The target, an actinomycete acetyltransferase of the GNAT family, had this sequence: MIHRVSAAEPRLLTLAVRRFGGGGTGAAAFTATPGTIAFVAADGDDVQGWCWGYLLPRPDGTSMLYLHNLEVAPQHRRRGVGRGLLSAFLQAGVRAGARTMFLITGEHNTAARRLYESMGAGLATQGPTVNYWFVLPATE

The starting antibody Fv, numbered sequentially along each chain, was: VH: QVQLKESGPGLVAPSQSLSITCTVSGFSVSSYNLHWVRQPPGKGLEWLGVIYNTGGTDYNSALMSRLSINRDNSKSQVFLKLNSLQTDDTAIYYCARMDMAGFLPLKYWGQGTLVTVSA VL: DIQMTQSPASLSASVGETVTITCRASENVYDLLAWYQHKQGKSPQLLVYNADTLAEGVPSRFSGSGSGTQFSLKINSLQPEDFGSYYCQHSVSEPYTFGGGTKLEIK

In silico complex, binder last:
Amino acid sequence: MIHRVSAAEPRLLTLAVRRFGGGGTGAAAFTATPGTIAFVAADGDDVQGWCWGYLLPRPDGTSMLYLHNLEVAPQHRRRGVGRGLLSAFLQAGVRAGARTMFLITGEHNTAARRLYESMGAGLATQGPTVNYWFVLPATE
Amino acid sequence: QVQLKESGPGLVAPSQSLSITCTVSGFSVSSYNLHWVRQPPGKGLEWLGVIYNTGGTDYNSALMSRLSINRDNSKSQVFLKLNSLQTDDTAIYYCARMDMAGFLPLKYWGQGTLVTVSA
Amino acid sequence: DIQMTQSPASLSASVGETVTITCRASENVYDLLAWYQHKQGKSPQLLVYNADTLAEGVPSRFSGSGSGTQFSLKINSLQPEDFGSYYCQHSVSEPYTFGGGTKLEIK
Repeated sequence: MIHRVSAAEPRLLTLAVRRFGGGGTGAAAFTATPGTIAFVAADGDDVQGWCWGYLLPRPDGTSMLYLHNLEVAPQHRRRGVGRGLLSAFLQAGVRAGARTMFLITGEHNTAARRLYESMGAGLATQGPTVNYWFVLPATE
Repeated sequence: QVQLKESGPGLVAPSQSLSITCTVSGFSVSSYNLHWVRQPPGKGLEWLGVIYNTGGTDYNSALMSRLSINRDNSKSQVFLKLNSLQTDDTAIYYCARMDMAGFLPLKYWGQGTLVTVSA
Repeated sequence: DIQMTQSPASLSASVGETVTITCRASENVYDLLAWYQHKQGKSPQLLVYNADTLAEGVPSRFSGSGSGTQFSLKINSLQPEDFGSYYCQHSVSEPYTFGGGTKLEIK
């Protein structure tokens, strides 16, 4: 079953962070932050997969959706969990007024690319892009 | 404007091969997934397969030994080939494109082309 | 493969009535379920996608509901143009099978 995680009930997101993110206590704060969206696929406490990301307001008054992460546990792959998560995430974005979504995945991640393409995703129309990262200093 | 049109042989003998062409306009075949669906007389719709925007394919497992889907991007065409025809392959054959906003639902359909497999 | 079972196989109703068509999946399809109308001699027409979202241009007398394995298409205040066949389709995994169809006949 696909569950939307909210600030009122972040428990499944906490379980998902433990299974996919190596632990941590940030689930409640994440769900309380405006613009965050998270879904967990679970049967009871058996977390099968998760996805999370953001609704991004733009200065022109429009919004777009960003999928930061989508993961499915190996034993649950190829049973529709990834599609279910992605569909729920996209629907939440549409209901919130987003008209586009972007995501980034590894060029050679064939399984992820097949999932996104099978649901109708296309590559950026401006052509190939690269991703740069800055490492920012820690606060004291 | 999105348009799709199937053209096929009409009448084909058993054991031969079927080739149907879907000609599209208003979009690039390399930008969207195209599906094939058929309806045998007196029966419901049957999904046959898909060619993805990347050129990859997936097929209905019941037909995958006989079925192939290919495309020619320069001609805006997608081809369905079904080998070793039987009389129960008689059907109206459709090509259809998913709506990106609607995920996988097939929003745009061709008119369909009737293929009769008969001795 | 996921089997889609539609019921009823056929249905007769009068103009102005409300009808409900059901679709059951053999496995969880989440909300990845679409409904199509198919009239004789025409191409199929998308009515509903993601179980409950009306396609653009579809009259509001149509509505979809359900999730998981149980789904319904409801047609309120049936009109003469609503007769024809109706199909559900899942999009969880290949093959993206259709239900067997429901033929709606106007009394």

The site comprised two helical stretches of the target and their adjoining loops, from Arg78 to Val94 and from Arg114 to Gly122. The light chain lay mainly against the first, around Arg83, Ser87 and Gln91. Heavy-chain CDR-H1 and CDR-H2 met the second, and CDR-H3 reached both. All structures and effects described here came from computation, not from experiment.

Heavy-chain N53S+M98I with light-chain D31N+V92A ranked far lower than the starting sequence. Heavy-chain Asn53 had hydrogen-bonded to the backbone of target Ala121, while Met98 only grazed target Met119. Light-chain Asp31 and the Val92 backbone had bonded to target Gln91 and Arg83, respectively. The mutant could not be placed reliably, and no single substitution could be blamed.

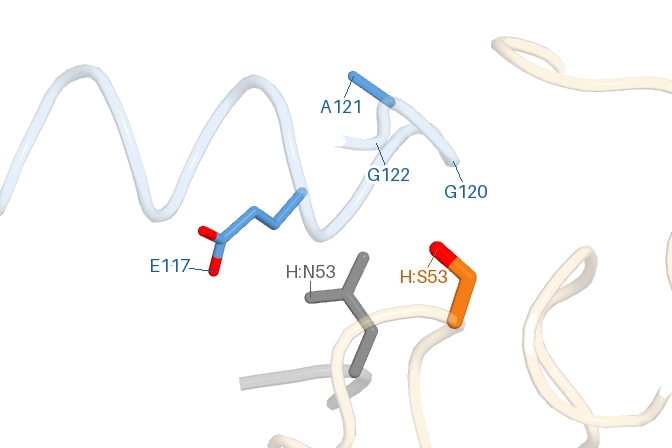
Heavy-chain N53S, with the old side chain in gray, the new one in orange, and target Glu117 and Gly120 to Gly122 in blue. These views use one predicted model apiece and draw its polar contacts as dashes; a bond that most other predictions lack is treated as absent in the text.

Heavy-chain Y52I ranked worse than the parent sequence. Tyr52 in CDR-H2 had rested against target Ser118, and with isoleucine the binding mode became uncertain. A branched aliphatic side chain was perhaps a poor replacement for a flat ring on this helix.

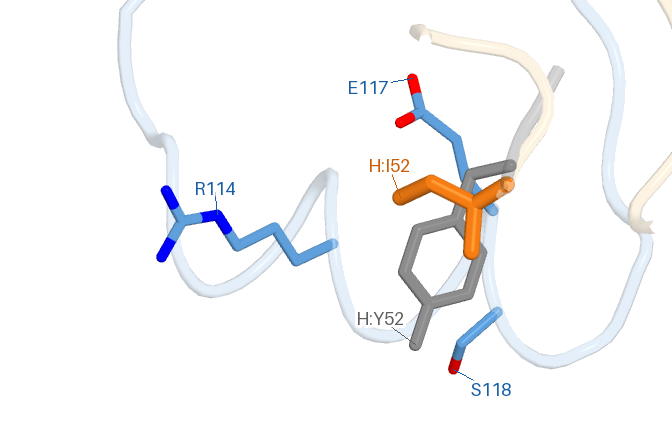
Heavy-chain Y52I beside target Arg114, Glu117 and Ser118.

For heavy-chain D58Y, the predicted effect was strongly negative. Asp58, also in CDR-H2, had formed a salt bridge with target Arg114, and the mutant gave no dependable model of the complex. Tyrosine removed the charge and added bulk, either of which could have disrupted the pairing.

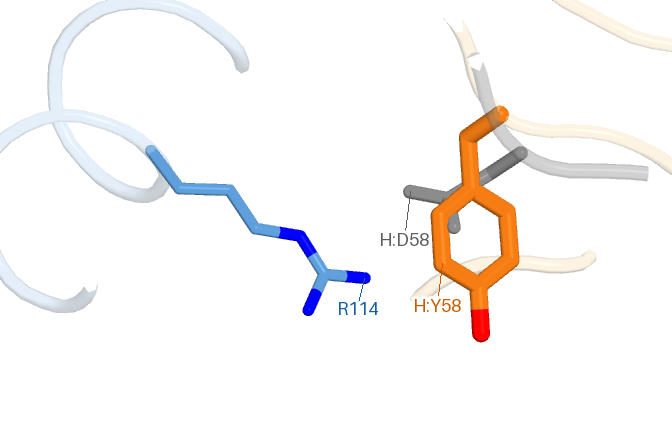
Heavy-chain D58Y with target Arg114.

Heavy-chain Y52F scored far above the parent sequence and replaced it. Where tyrosine had packed against target Ser118 alone, phenylalanine also reached Arg114 and Glu117. Taken with the isoleucine result, this suggested that the ring was useful and that it sat better against the helix without a hydroxyl to accommodate.

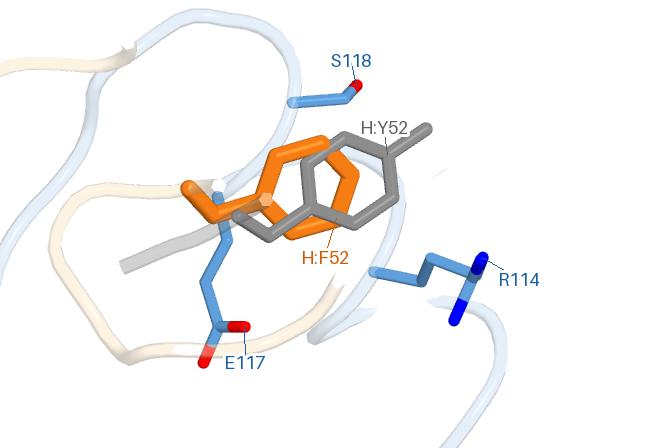
Heavy-chain Y52F alongside target Arg114, Glu117 and Ser118.

Light-chain D31L ranked far below this new parent sequence. Asp31 in CDR-L1 had hydrogen-bonded to target Gln91, and no convincing arrangement emerged with leucine. The two side chains are similar in shape, so the loss of the polar group was the likely cause.

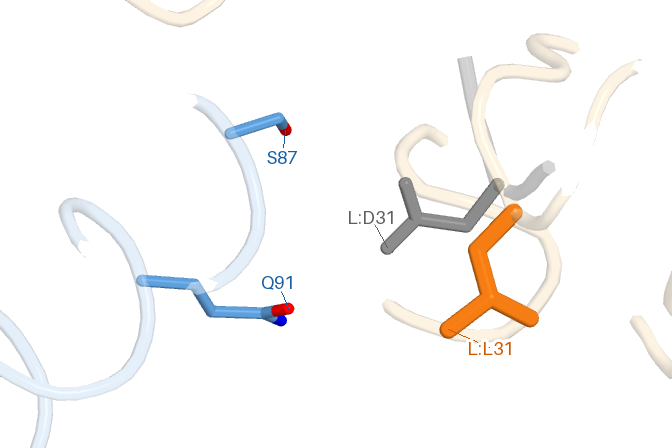
Light-chain D31L near target Ser87 and Gln91.

Light-chain L32T also ranked much worse. Leu32 had packed against target Arg83, whose long side chain offers a nonpolar surface as well as a charge. Threonine, shorter and more polar, probably could not cover that surface, although the complex was too uncertain to show this.

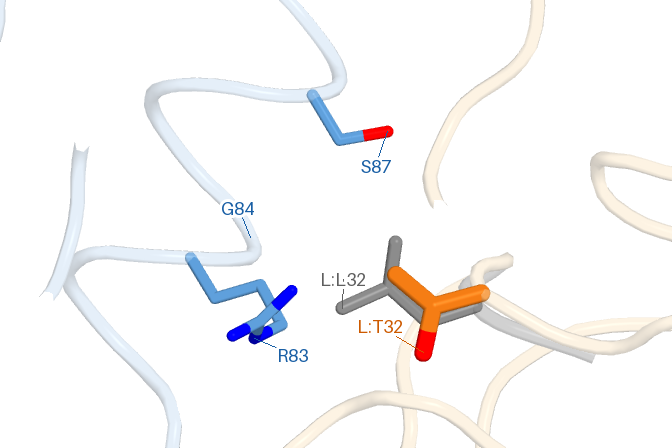
Light-chain L32T with target Arg83, Gly84 and Ser87.

The predicted effect of light-chain E94G was large and negative. In the current parent sequence, Glu94 of CDR-L3 formed a salt bridge with target Arg83, whereas glycine made no lasting contact. Light-chain Tyr96 also stopped packing on Arg83, and heavy-chain Asp58 lost its bridge to target Arg114. The glutamate thus appeared to steady more of the interface than its own ion pair.

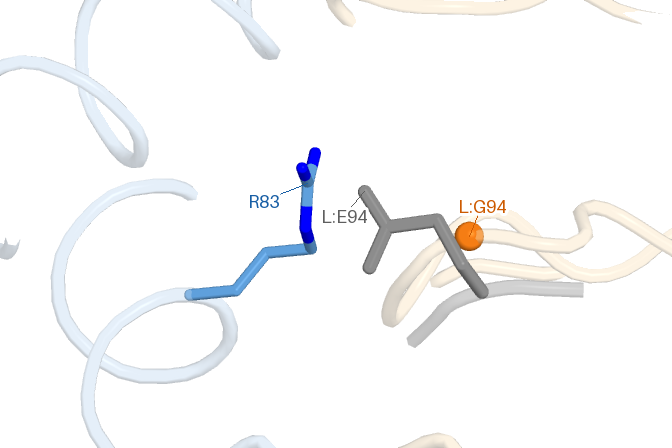
Light-chain E94G and target Arg83.

Heavy-chain P105A ranked higher and was carried forward. Neither residue made a persistent target contact from this CDR-H3 position. Nearby, however, heavy-chain Gly102 gained a backbone-to-backbone hydrogen bond with target Met119, while heavy-chain Met100 stopped packing on target Gly120. Removing the proline's constraint may have let the loop settle differently.

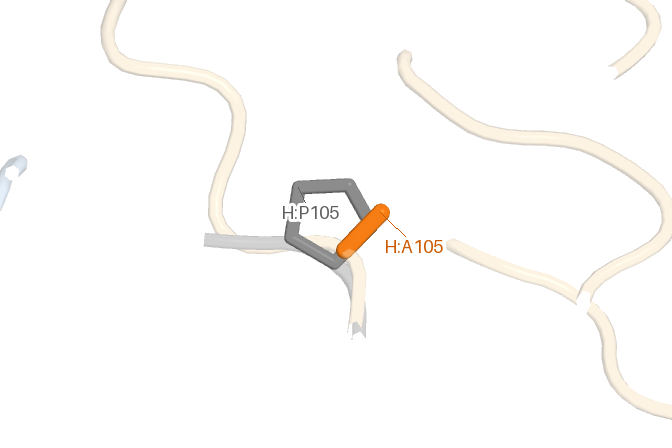
Heavy-chain P105A, with no target residue near enough to be drawn.

Heavy-chain F52I+F103N with light-chain L32I+E94P scored far below the parent sequence. Heavy-chain Ile52 kept the packing on target Glu117 and Ser118, and light-chain Ile32 touched target Ser87 as well as Arg83. Asparagine, however, lost the contacts of heavy-chain Phe103 with target Leu90, Gln91 and Val94, and proline abolished the Arg83 salt bridge. Heavy-chain Asn33 also lost its bond to the target Glu117 backbone, and light-chain Val92 its packing on target Gly80. The lost hydrophobic contact and ion pair were plausible causes, but could not be separated from the rest.

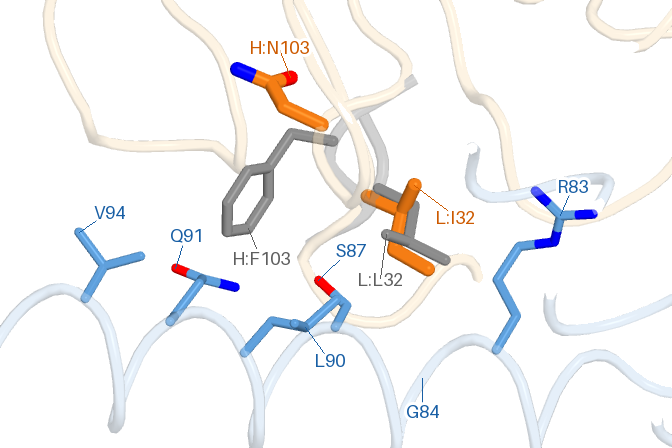
Light-chain L32I and heavy-chain F103N with target Arg83, Ser87, Leu90, Gln91 and Val94.

Heavy-chain S30T with light-chain V92A+S93T+Y96W ranked better and became the parent sequence. Heavy-chain position 30 had no stable target contact either way. In the light chain, Ser93 had only brushed target Arg83, whereas Thr93 packed on target Arg79, and Asp31 gained a hydrogen bond to target Ser87. Yet light-chain Ala92 and Trp96 gave up their predecessors' hydrogen bonds to Arg83 and made only marginal contact, and heavy-chain Phe103 drew away from target Gln91. With such mixed changes, the gain could be credited only to the set.

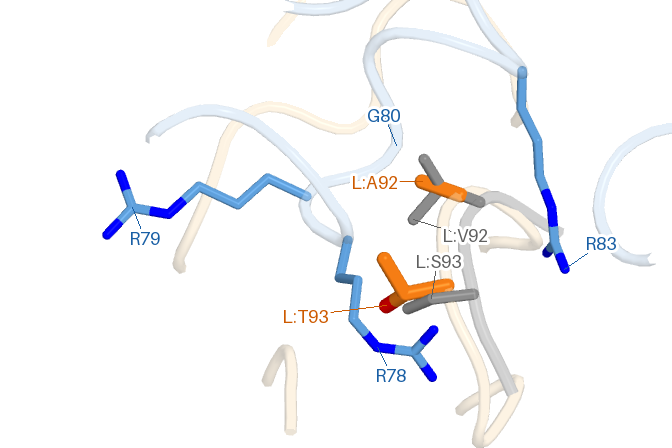
Light-chain V92A+S93T beside target Arg78, Arg79, Gly80 and Arg83.

Heavy-chain N33K+G102W with light-chain D31S+E94Q ranked far lower. All four original residues had made polar contacts: heavy-chain Asn33 with the backbone of target Glu117 and Ser118, heavy-chain Gly102 with that of Met119, light-chain Asp31 with target Ser87 and Gln91, and light-chain Glu94 with Arg83. The mutant had no reliable placement, perhaps because it added bulk near the target backbone while removing two acids.

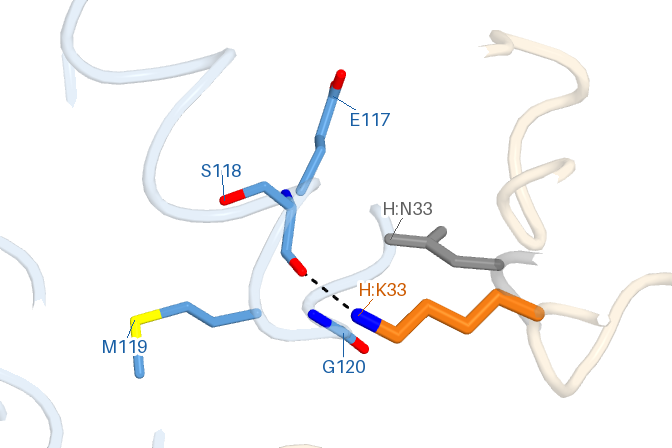
Heavy-chain N33K with target Glu117, Ser118, Met119 and Gly120.

The predicted effect of heavy-chain T54S+T57D+G102R with light-chain T93I was negative. Heavy-chain Ser54 retained the hydrogen bond and packing with target Glu117, position 57 still only skimmed target Arg114, and light-chain Ile93 kept the contact with target Arg79. Heavy-chain Arg102, though, lost the glycine's bond to target Met119. Heavy-chain Leu104 gained packing on target Arg83, but heavy-chain Ala101 left target Gly120 and light-chain Asp31 lost its bond to Ser87. A rearranged CDR-H3 was one possible explanation.

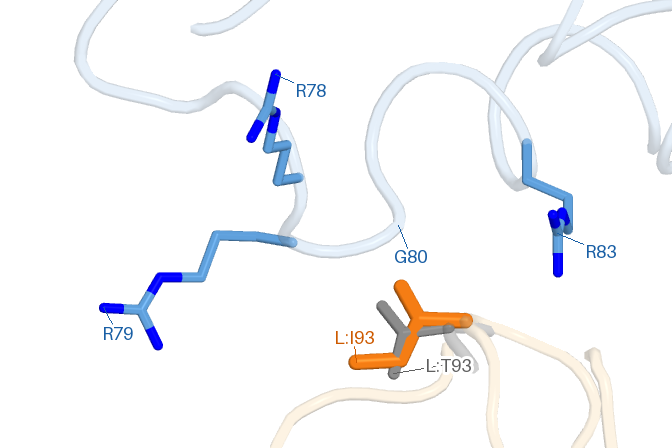
Light-chain T93I near target Arg78, Arg79, Gly80 and Arg83.

Light-chain E94W ranked much worse than the parent sequence. It removed the salt bridge to target Arg83 and left the complex poorly defined. Since both glycine and tryptophan had fared badly on their own, the missing charge was a simpler explanation than size.

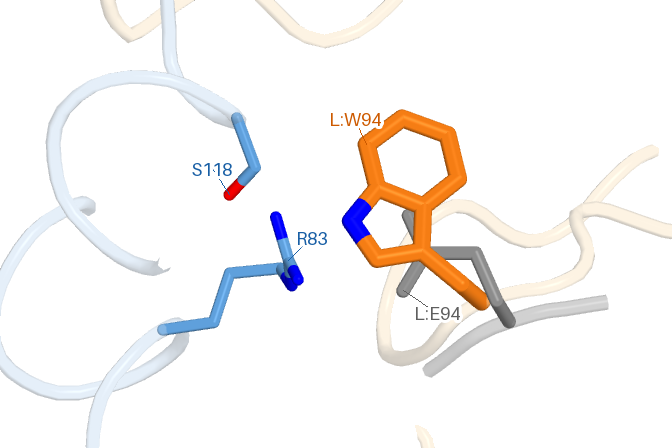
Light-chain E94W with target Arg83 and Ser118.

Heavy-chain D99I+A101S with light-chain D31N+T93S scored below the parent sequence. Heavy-chain position 99 still made no regular target contact. Heavy-chain Ser101 exchanged alanine's packing on target Gly120 for a hydrogen bond to its backbone, and heavy-chain Met98 gained packing there. In the light chain, Asn31 lost both hydrogen bonds to target Ser87 and Gln91, Ser93 no longer packed on Arg79, and Asn50 stopped packing on Gln91. These losses may have outweighed the new contacts.

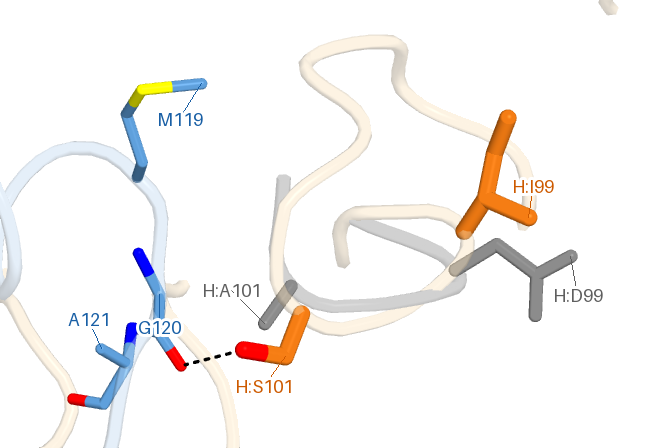
Heavy-chain A101S+D99I beside target Met119, Gly120 and Ala121.

The best design therefore combined heavy-chain S30T+Y52F+P105A with light-chain V92A+S93T+Y96W. It ranked far above the start and had a confidently predicted interface. Its sequence was: VH: QVQLKESGPGLVAPSQSLSITCTVSGFSVTSYNLHWVRQPPGKGLEWLGVIFNTGGTDYNSALMSRLSINRDNSKSQVFLKLNSLQTDDTAIYYCARMDMAGFLALKYWGQGTLVTVSA VL: DIQMTQSPASLSASVGETVTITCRASENVYDLLAWYQHKQGKSPQLLVYNADTLAEGVPSRFSGSGSGTQFSLKINSLQPEDFGSYYCQHSATEPWTFGGGTKLEIK

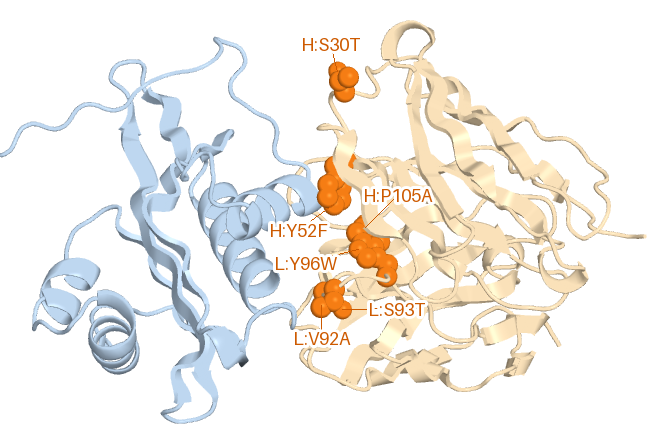
The final complex, with the target in pale blue, the antibody in pale orange and the side chains that differ from the start as orange spheres.

Overall, the predictions favored acids facing two target arginines: light-chain Glu94 at Arg83 and heavy-chain Asp58 at Arg114. They also favored light-chain Asp31 bonding to target Ser87 and Gln91, nonpolar Leu32 against Arg83, and heavy-chain Phe52, rather than tyrosine or isoleucine, against target Glu117 and Ser118. In CDR-H3, alanine was preferred to proline at position 105.

The best model also used heavy-chain Asn33, Asn53 and Gly102 to bond with the target backbone between Glu117 and Ala121, and light-chain Tyr30 and Thr93 to pack around target Arg79 to Gly84, though none of these was varied alone. The clearest things to avoid were replacing any of the three acids with an uncharged residue and putting a small polar side chain at light-chain 32. On weaker evidence, large side chains at heavy-chain 33 and 102 were also disfavored.